The target is recombination protein NinB.

Target sequence: MTKQTYLLRSEAIRNNAIDTILSLPLDDKSPHEIHVKEPKRTKAQNDRLWPMLQDVSRQVLWHGQRLAPEDWKDIFTALWLKTKKLEQRIVPGIDGGVVLLGVRTSKMRKASMTELIEIMFWFGAERNVRWSDDSRREYEWAQRTGKAA

Starting nanobody (the binder), numbered sequentially along the chain: QVQLQESGGGLVQAGGSLRLSCAASGRTDSINAVGWFRKAPGKEREFVAAISLKLGLTYYADSVKGRFAFSRDNAKNTVYLQMNSLKPEDTAVYYCVAASKMAENPRLAEEWDYWGQGTQVTVSS

Predicted structure:
Amino acid sequence: MTKQTYLLRSEAIRNNAIDTILSLPLDDKSPHEIHVKEPKRTKAQNDRLWPMLQDVSRQVLWHGQRLAPEDWKDIFTALWLKTKKLEQRIVPGIDGGVVLLGVRTSKMRKASMTELIEIMFWFGAERNVRWSDDSRREYEWAQRTGKAA
Amino acid sequence: QVQLQESGGGLVQAGGSLRLSCAASGRTDSINAVGWFRKAPGKEREFVAAISLKLGLTYYADSVKGRFAFSRDNAKNTVYLQMNSLKPEDTAVYYCVAASKMAENPRLAEEWDYWGQGTQVTVSS
């Protein structure tokens, strides 16, 4: 089950959080937990792509499932590798089989970051994704610096 | 300044094909995407298709998916739109468009910085 986090920066976000709480079942044996705290950033949350991945995660059901931002990162980086005609990394699993390794976006060059942002824009347009203020701040910054001639 | 020159429009029977061309000149090194919009009499301007020049990603309006396809000739700075299985509903003036910025939503006309003069496509029944 996905973990949901709301950063209460606007009334719209506050209202979404309230709606989520109201939809949760009450169960004395197995209750839901609600955590309210000041945010502490993780390494993943310091990634410039994170706000866009969150926007997609919140708004798009993928084949009937809501995927975490980390899952969406894997999906978008897989498409990015394909556009570069690069193979995804595949390694053997401990118990046999294979494991598909994702791309570390926190270490990407700015030009590759700009390409990933473009992929997300086009995907989001197709799926009517509304980009948050946090997302706009990051990709507008990238557009200014990524287009420096 | 970027200038866009369309060609390849004309009259064709339903079920036929046309290939539109869009040649770019001027400061073309700053162009990130090329696309097509069309305007039919009595209708609002509508998005047709777009291609990201750097990534090769394509995006087609639902009404043209499977019938229209991009190709390009980088040596000539030219993008082509192959239009197959044409229908009378495809009759319109087709405008080539280009953008220097990363387009948030290629369906929106305001995302496109440069517009060609248009080329008429007429599909007879």

Every structure and binding outcome here comes from computation, with nothing measured in the lab.

## Variant 1: I31L, M102I, E104Q

Together, I31L, M102I and E104Q are predicted to strengthen binding over the starting design. In CDR3, Met102 packs against the target's Glu118; Ile102 keeps that contact, adds Ala142, and makes backbone hydrogen bonds to Tyr139 and Gln143. Gln104 removes a negative charge near the target's Glu140 and extends packing from Phe121 to Trp131 and Tyr139. Position 31, in CDR1, has no steady contact either way. Broader packing and less repulsion may both help, and this variant becomes the running best.

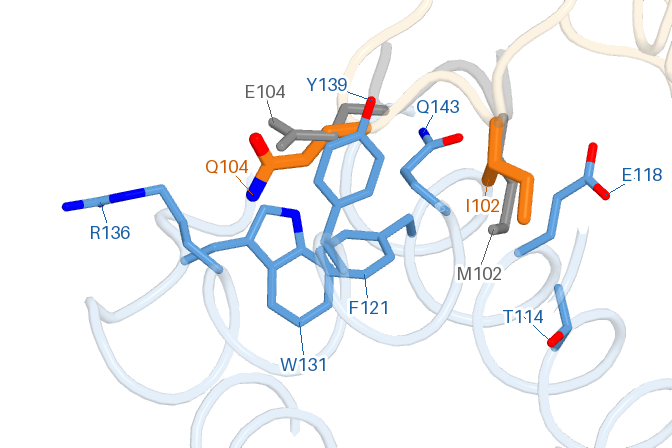
M102I and E104Q near the target's Glu118, Phe121, Trp131 and Tyr139, with old side chains in gray, new ones in orange and target residues in blue. These views use one predicted model apiece and draw its polar contacts as dashes; some don't hold up in repeat predictions, and the text doesn't count them.

## Variant 2: I102N, R107S

The modelled grip of the I102N, R107S variant loosens. Asn102 hydrogen-bonds to the target's Glu118 and touches Trp122, but gives up Ala142 and the bond to Gln143. Arg107, in CDR3, hydrogen-bonds to the target's Asn128 and Ala125 backbone, whereas the short Ser107 makes no steady contact. Either loss could be responsible, and neither mutation is kept.

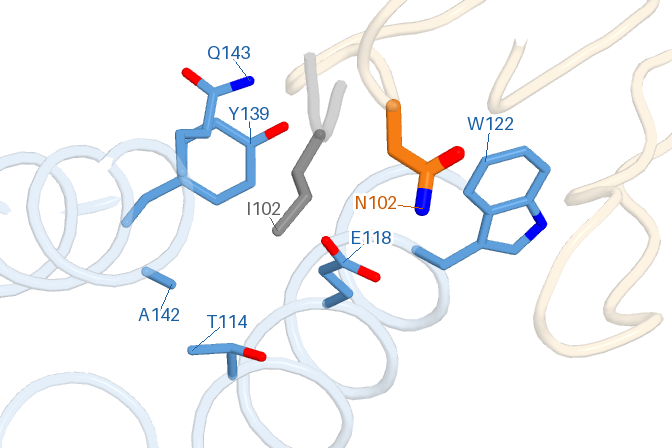
I102N beside the target's Glu118, Trp122, Tyr139 and Gln143.

## Variant 3: L55R, I102L

The predicted call for L55R with I102L is a large loss. No reliable pose emerges, so the new contacts are unknown. In the running best, Leu55 of CDR2 lies against the target's Thr83, Glu115 and Glu118. Arginine might seem suited to those acids, but its length could disrupt the packing, as could the altered branching at binder position 102. Both are dropped.

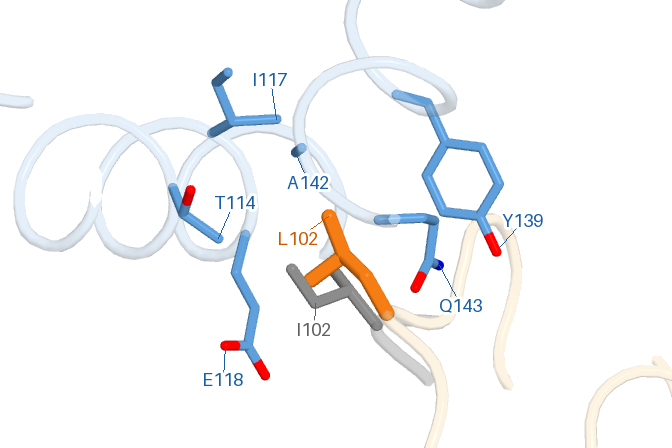
I102L near the target's Glu118, Tyr139, Ala142 and Gln143, with the variant overlaid on the earlier design's pose.

## Variant 4: K101R

With K101R in place, the binder is expected to roughly match the running best. Lys101 of CDR3 only brushes the target's Tyr139 and Gln143, and Arg101 brushes just Gln143. Exchanging positive side chains at the fringe of the interface seems to matter little, and Lys101 stays.

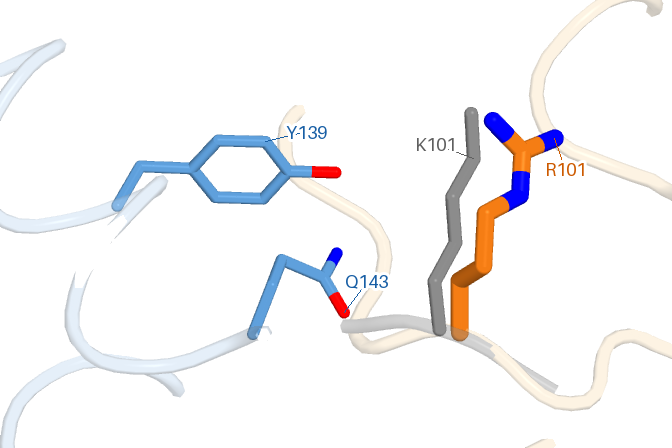
K101R near the target's Tyr139 and Gln143.

## Variant 5: I51V

Carrying I51V, the binder is predicted to be about as strong as the running best. Either side chain at this CDR2 position only grazes the target's Trp122, so removing one carbon probably costs little packing. Ile51 is retained.

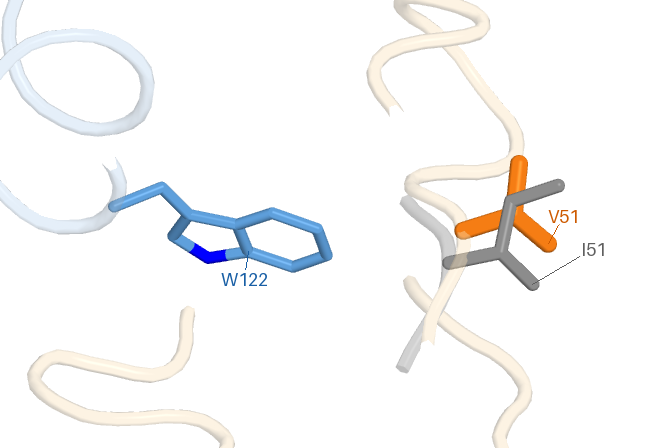
I51V near the target's Trp122.

## Variant 6: K54R, Q104I

K54R and Q104I make predicted binding stronger. In the running best, Lys54 of CDR2 has no steady contact. Arg54 forms a salt bridge with the target's Glu118, packs against Glu115, and hydrogen-bonds to the side chain and backbone of Thr114, as its broad guanidinium group allows. Ile104 trades the glutamine's contacts for packing and a backbone hydrogen bond with the target's Trp122. The arginine network is a plausible contributor, though neither mutation is tested alone. Both carry forward.

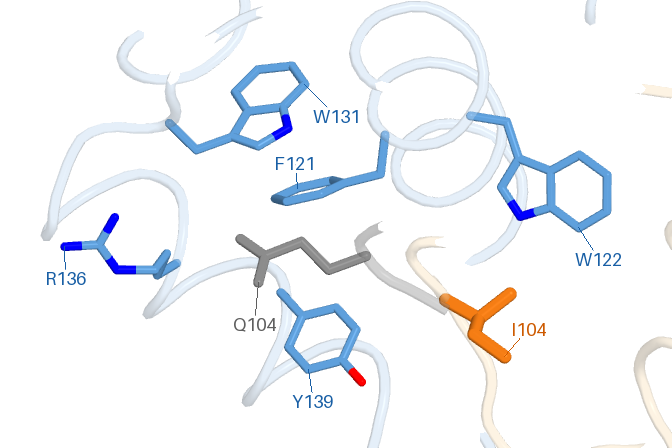
Q104I among the target's Phe121, Trp122, Trp131 and Tyr139.

## Variant 7: A50V, I51W

In the binder's CDR2, A50V and I51W are predicted to weaken binding sharply. Val50 packs against the target's Trp122 just as alanine does, and Trp51 still only skims it. The binder's Tyr59 loses its hold on the target's Ala125. These contacts hardly explain so large a drop, though the added bulk may distort the loop's base. The running best stands.

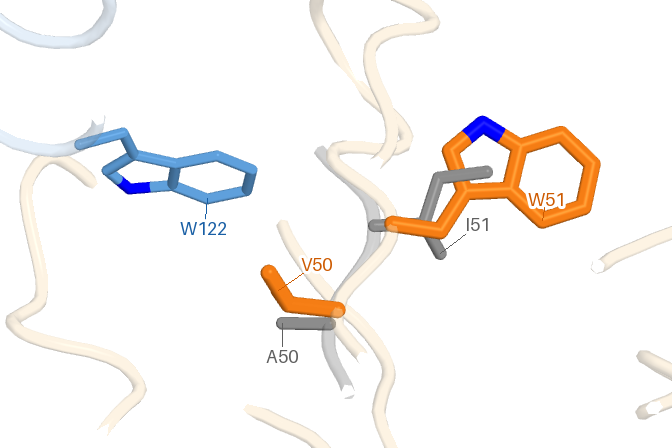
A50V and I51W beside the target's Trp122.

## Variant 8: S52K, I102L

The computed grip of the S52K, I102L variant loosens greatly. Ser52 of CDR2 hydrogen-bonds to the target's Glu118 and touches Trp122. Lys52 touches both and forms a salt bridge with Glu118, but the binder's Arg54 loses its bonds to the target's Thr114. Leu102 packs against the target's Glu118, Ala142 and Gln143 without isoleucine's backbone bond to Gln143. A new salt bridge may not repay disturbed hydrogen bonding, and both mutations are discarded.

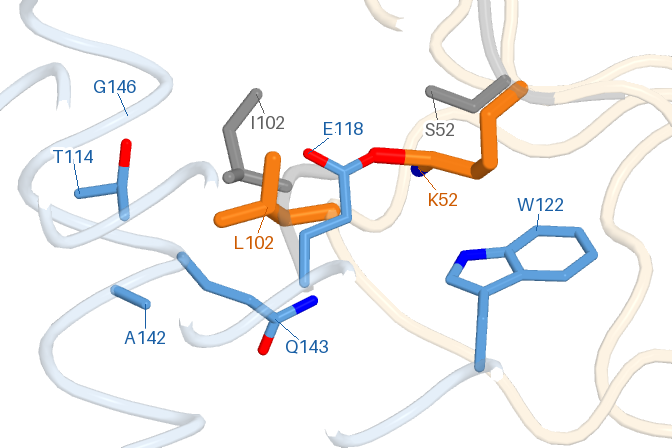
S52K and I102L near the target's Glu118, Trp122, Ala142 and Gln143.

## Variant 9: L57D, R107Y

The predicted call for L57D with R107Y is a heavy loss, and the binder cannot be placed with confidence. Leu57 of CDR2 sits against the target's Leu79, Thr83 and Ile119, a mostly nonpolar patch where burying aspartate would probably be costly. Replacing Arg107 also puts its hydrogen bond to the target's Ala125 backbone at risk. Neither mutation is kept.

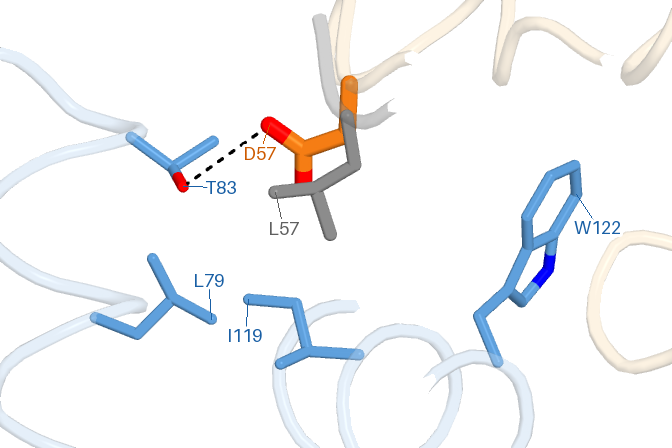
L57D at the target's Leu79, Thr83, Ile119 and Trp122.

## Variant 10: N32Y, P106G

With N32Y and P106G in place, the binder is predicted to outbind the running best. In CDR1, Asn32 hydrogen-bonds to the target's Glu118, whereas the longer Tyr32 reaches the backbone of Gly146. In CDR3, Gly106 gives up proline's packing and only grazes the target's Trp122 and Ala125. The binder's Ile102 regains its packing on the target's Glu118 and its backbone bond to Tyr139, perhaps because the loop can resettle. This variant becomes the running best.

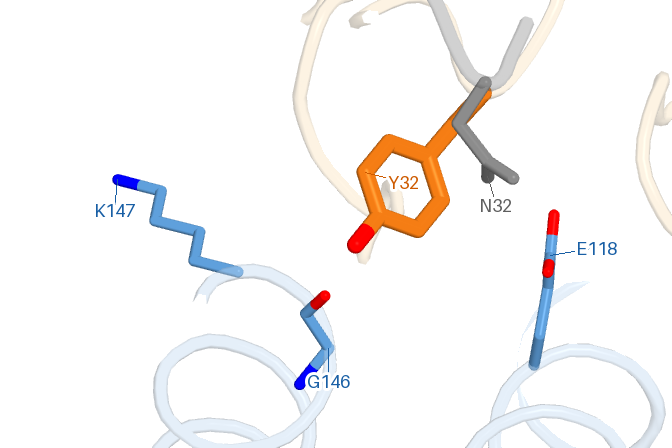
N32Y near the target's Glu118, Gly146 and Lys147.

## Variant 11: Y32L, Y59Q, I102P

Carrying Y32L, Y59Q and I102P, the binder is expected to be far weaker than the running best. Leu32 loses the hydrogen bond to the target's Gly146. In CDR2, Gln59 keeps tyrosine's contact with the target's Trp122 and adds a bond to its backbone. Pro102, which has no backbone NH, loses the bond to the target's Gln143, along with packing on Glu118 and Ala142. The losses probably outweigh the new bond, and all three mutations are dropped.

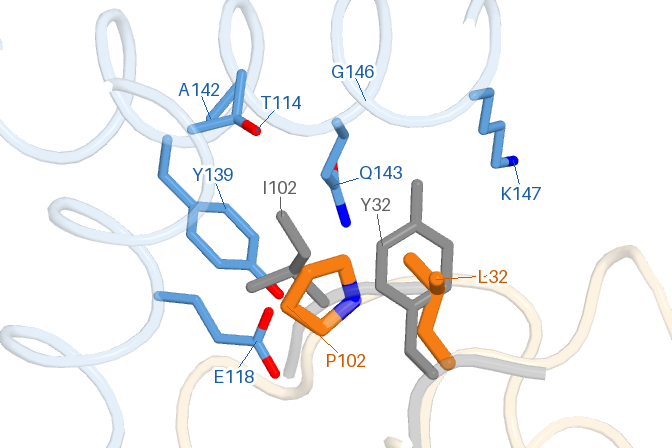
I102P and Y32L near the target's Glu118, Tyr139, Gln143 and Gly146.

## Variant 12: G106F

G106F makes modelled binding stronger. Where glycine hardly meets the target, Phe106 packs against Trp122, Ala125 and Glu126. Elsewhere, the binder's Tyr32 trades its bond to the target's Gly146 for packing on Lys147, and Ser52 and Leu57 pick up the target's Trp122. The gain belongs to this single mutation, most likely because the ring covers helix surface that glycine leaves open. Phe106 joins the running best.

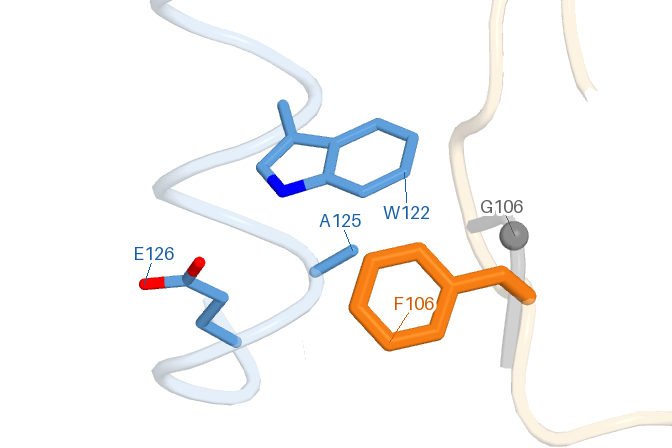
G106F against the target's Trp122, Ala125 and Glu126.

## Variant 13: I104M, F106Y

I104M and F106Y in the binder are predicted to weaken binding. In the running best, Ile104 now packs against the target's Phe121, Trp131 and Tyr139; Met104 keeps these and adds Arg136. Tyr106 retains the target's Trp122 and Ala125 but loses Glu126, and the binder's Leu57 slips off the target's Ile119 and Trp122. Methionine's flexibility or tyrosine's hydroxyl may unsettle the fit. Neither is kept.

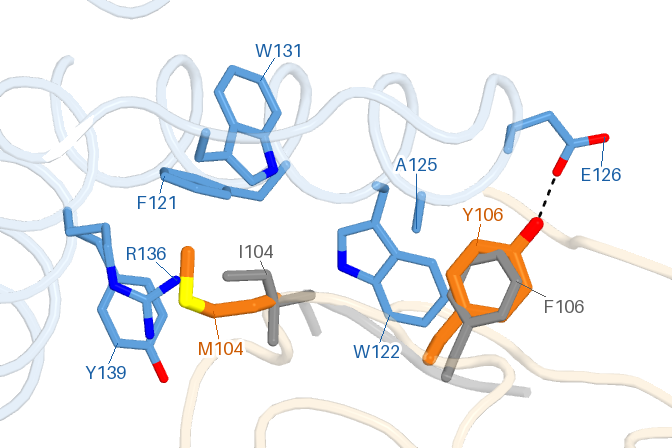
I104M and F106Y near the target's Phe121, Trp122, Glu126, Trp131 and Arg136.

## Variant 14: L57F

The predicted grip of the L57F variant loosens. Phe57 touches the same target residues as leucine: Leu79, Thr83, Ile119 and Trp122. However, the binder's Ala50 loses the target's Trp122, and Leu55 loses the target's Glu115. The larger ring may nudge CDR2 out of place, suggesting that this patch selects for shape as well as hydrophobicity. Leu57 stays.

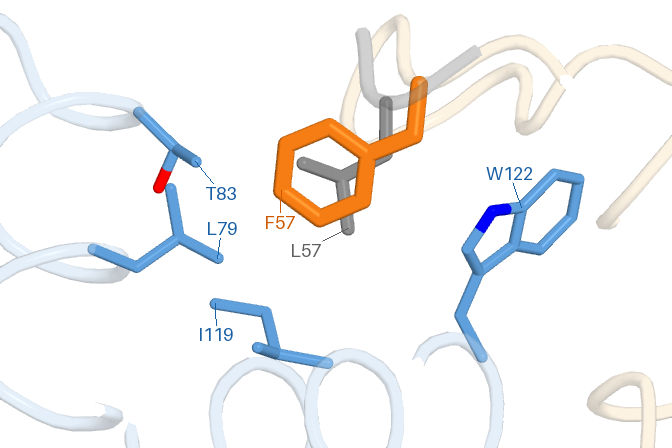
L57F against the target's Leu79, Thr83, Ile119 and Trp122.

## Variant 15: S52D, R54G, L57T

The computed call for S52D, R54G and L57T is a large loss, with no dependable pose. From the earlier contacts, Asp52 would put a negative charge beside the target's Glu118, Gly54 would erase the arginine's bonds to Thr114 and Glu118, and Thr57 would cover less of the nonpolar patch. Any of these could contribute, and none carries forward.

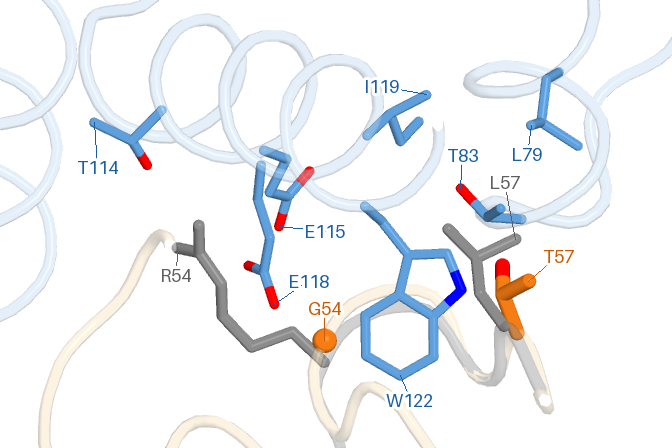
R54G and L57T near the target's Leu79, Thr114, Glu118 and Ile119, with the variant overlaid on the earlier design's pose.

## Variant 16: S100D, F106P

With S100D and F106P in place, the binder is expected to underperform the running best. Ser100 of CDR3 makes backbone hydrogen bonds to the target's Gln143 and Lys147, while Asp100 only brushes Lys147 despite their opposite charges. Pro106 keeps the target's Trp122 but loses Ala125 and Glu126. Both positions engage less of the target, which probably explains the decline. The running best is unchanged.

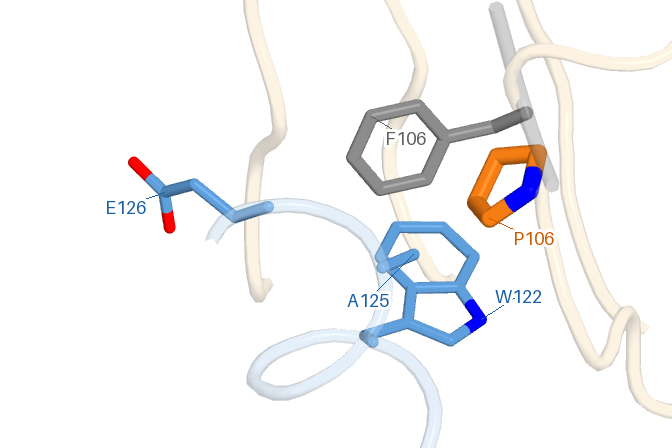
F106P beside the target's Trp122, Ala125 and Glu126.

## Variant 17: I102R

Carrying I102R, the binder is predicted to be much weaker than the running best. Arg102 keeps the backbone bonds to the target's Tyr139 and Gln143 and reaches Thr114 and Gly146, but loses isoleucine's packing on Glu118, Tyr139 and Ala142. The binder's Arg54 also loses its bond to the target's Thr114 backbone. Compact packing seems to matter more here than an added polar contact, and Ile102 stays.

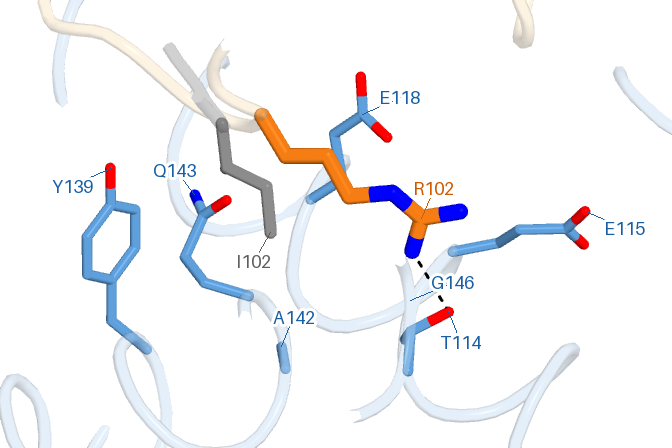
I102R near the target's Thr114, Glu118, Tyr139, Ala142 and Gln143.

## What the target wants

The overall best is variant 12, which carries I31L, N32Y, K54R, M102I, E104I and P106F relative to the start. It has a confidently modelled interface and far better predicted binding than the starting design.

Final sequence: QVQLQESGGGLVQAGGSLRLSCAASGRTDSLYAVGWFRKAPGKEREFVAAISLRLGLTYYADSVKGRFAFSRDNAKNTVYLQMNSLKPEDTAVYYCVAASKIAINFRLAEEWDYWGQGTQVTVSS

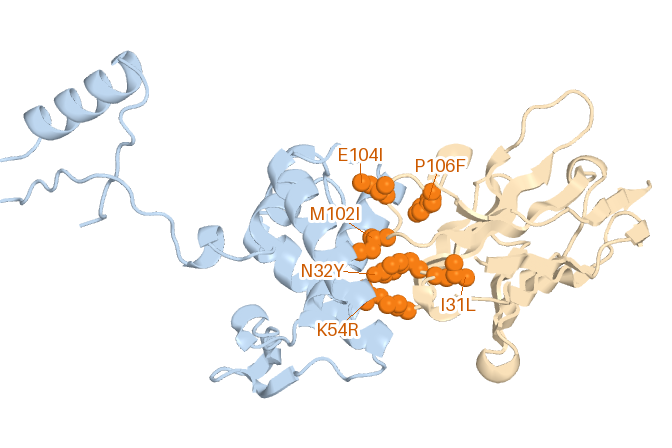
The whole final complex, with the target in pale blue, the binder in pale orange and side chains that differ from the start as orange spheres.

The predictions favor nonpolar packing around the target's Trp122, which the binder's Ala50, Ser52, Leu57, Ala103 and Phe106 all touch. Single mutations give the firmest evidence: leucine over phenylalanine at binder position 57, isoleucine over arginine at 102, and phenylalanine over glycine at 106. Every replacement of Ile102 occurs in a variant predicted to bind worse, though most come with other mutations.

Combined mutations give more tentative support to isoleucine at 104, against the target's Phe121, Trp131 and Tyr139, and to leucine at 55. Among polar contacts, the models favor Arg54 at the target's Thr114 and Glu118, a small Ser52 beside it, Ser100 and Tyr32 near the target's Lys147, and Arg107 along the target's Ala125 to Asn128. Binder positions 51 and 101 tolerate the conservative swaps tried.

The predictions argue against extra bulk at the base of CDR2, polar residues at 57, and charges added merely because an opposite charge lies nearby, especially where they displace existing packing or hydrogen bonds.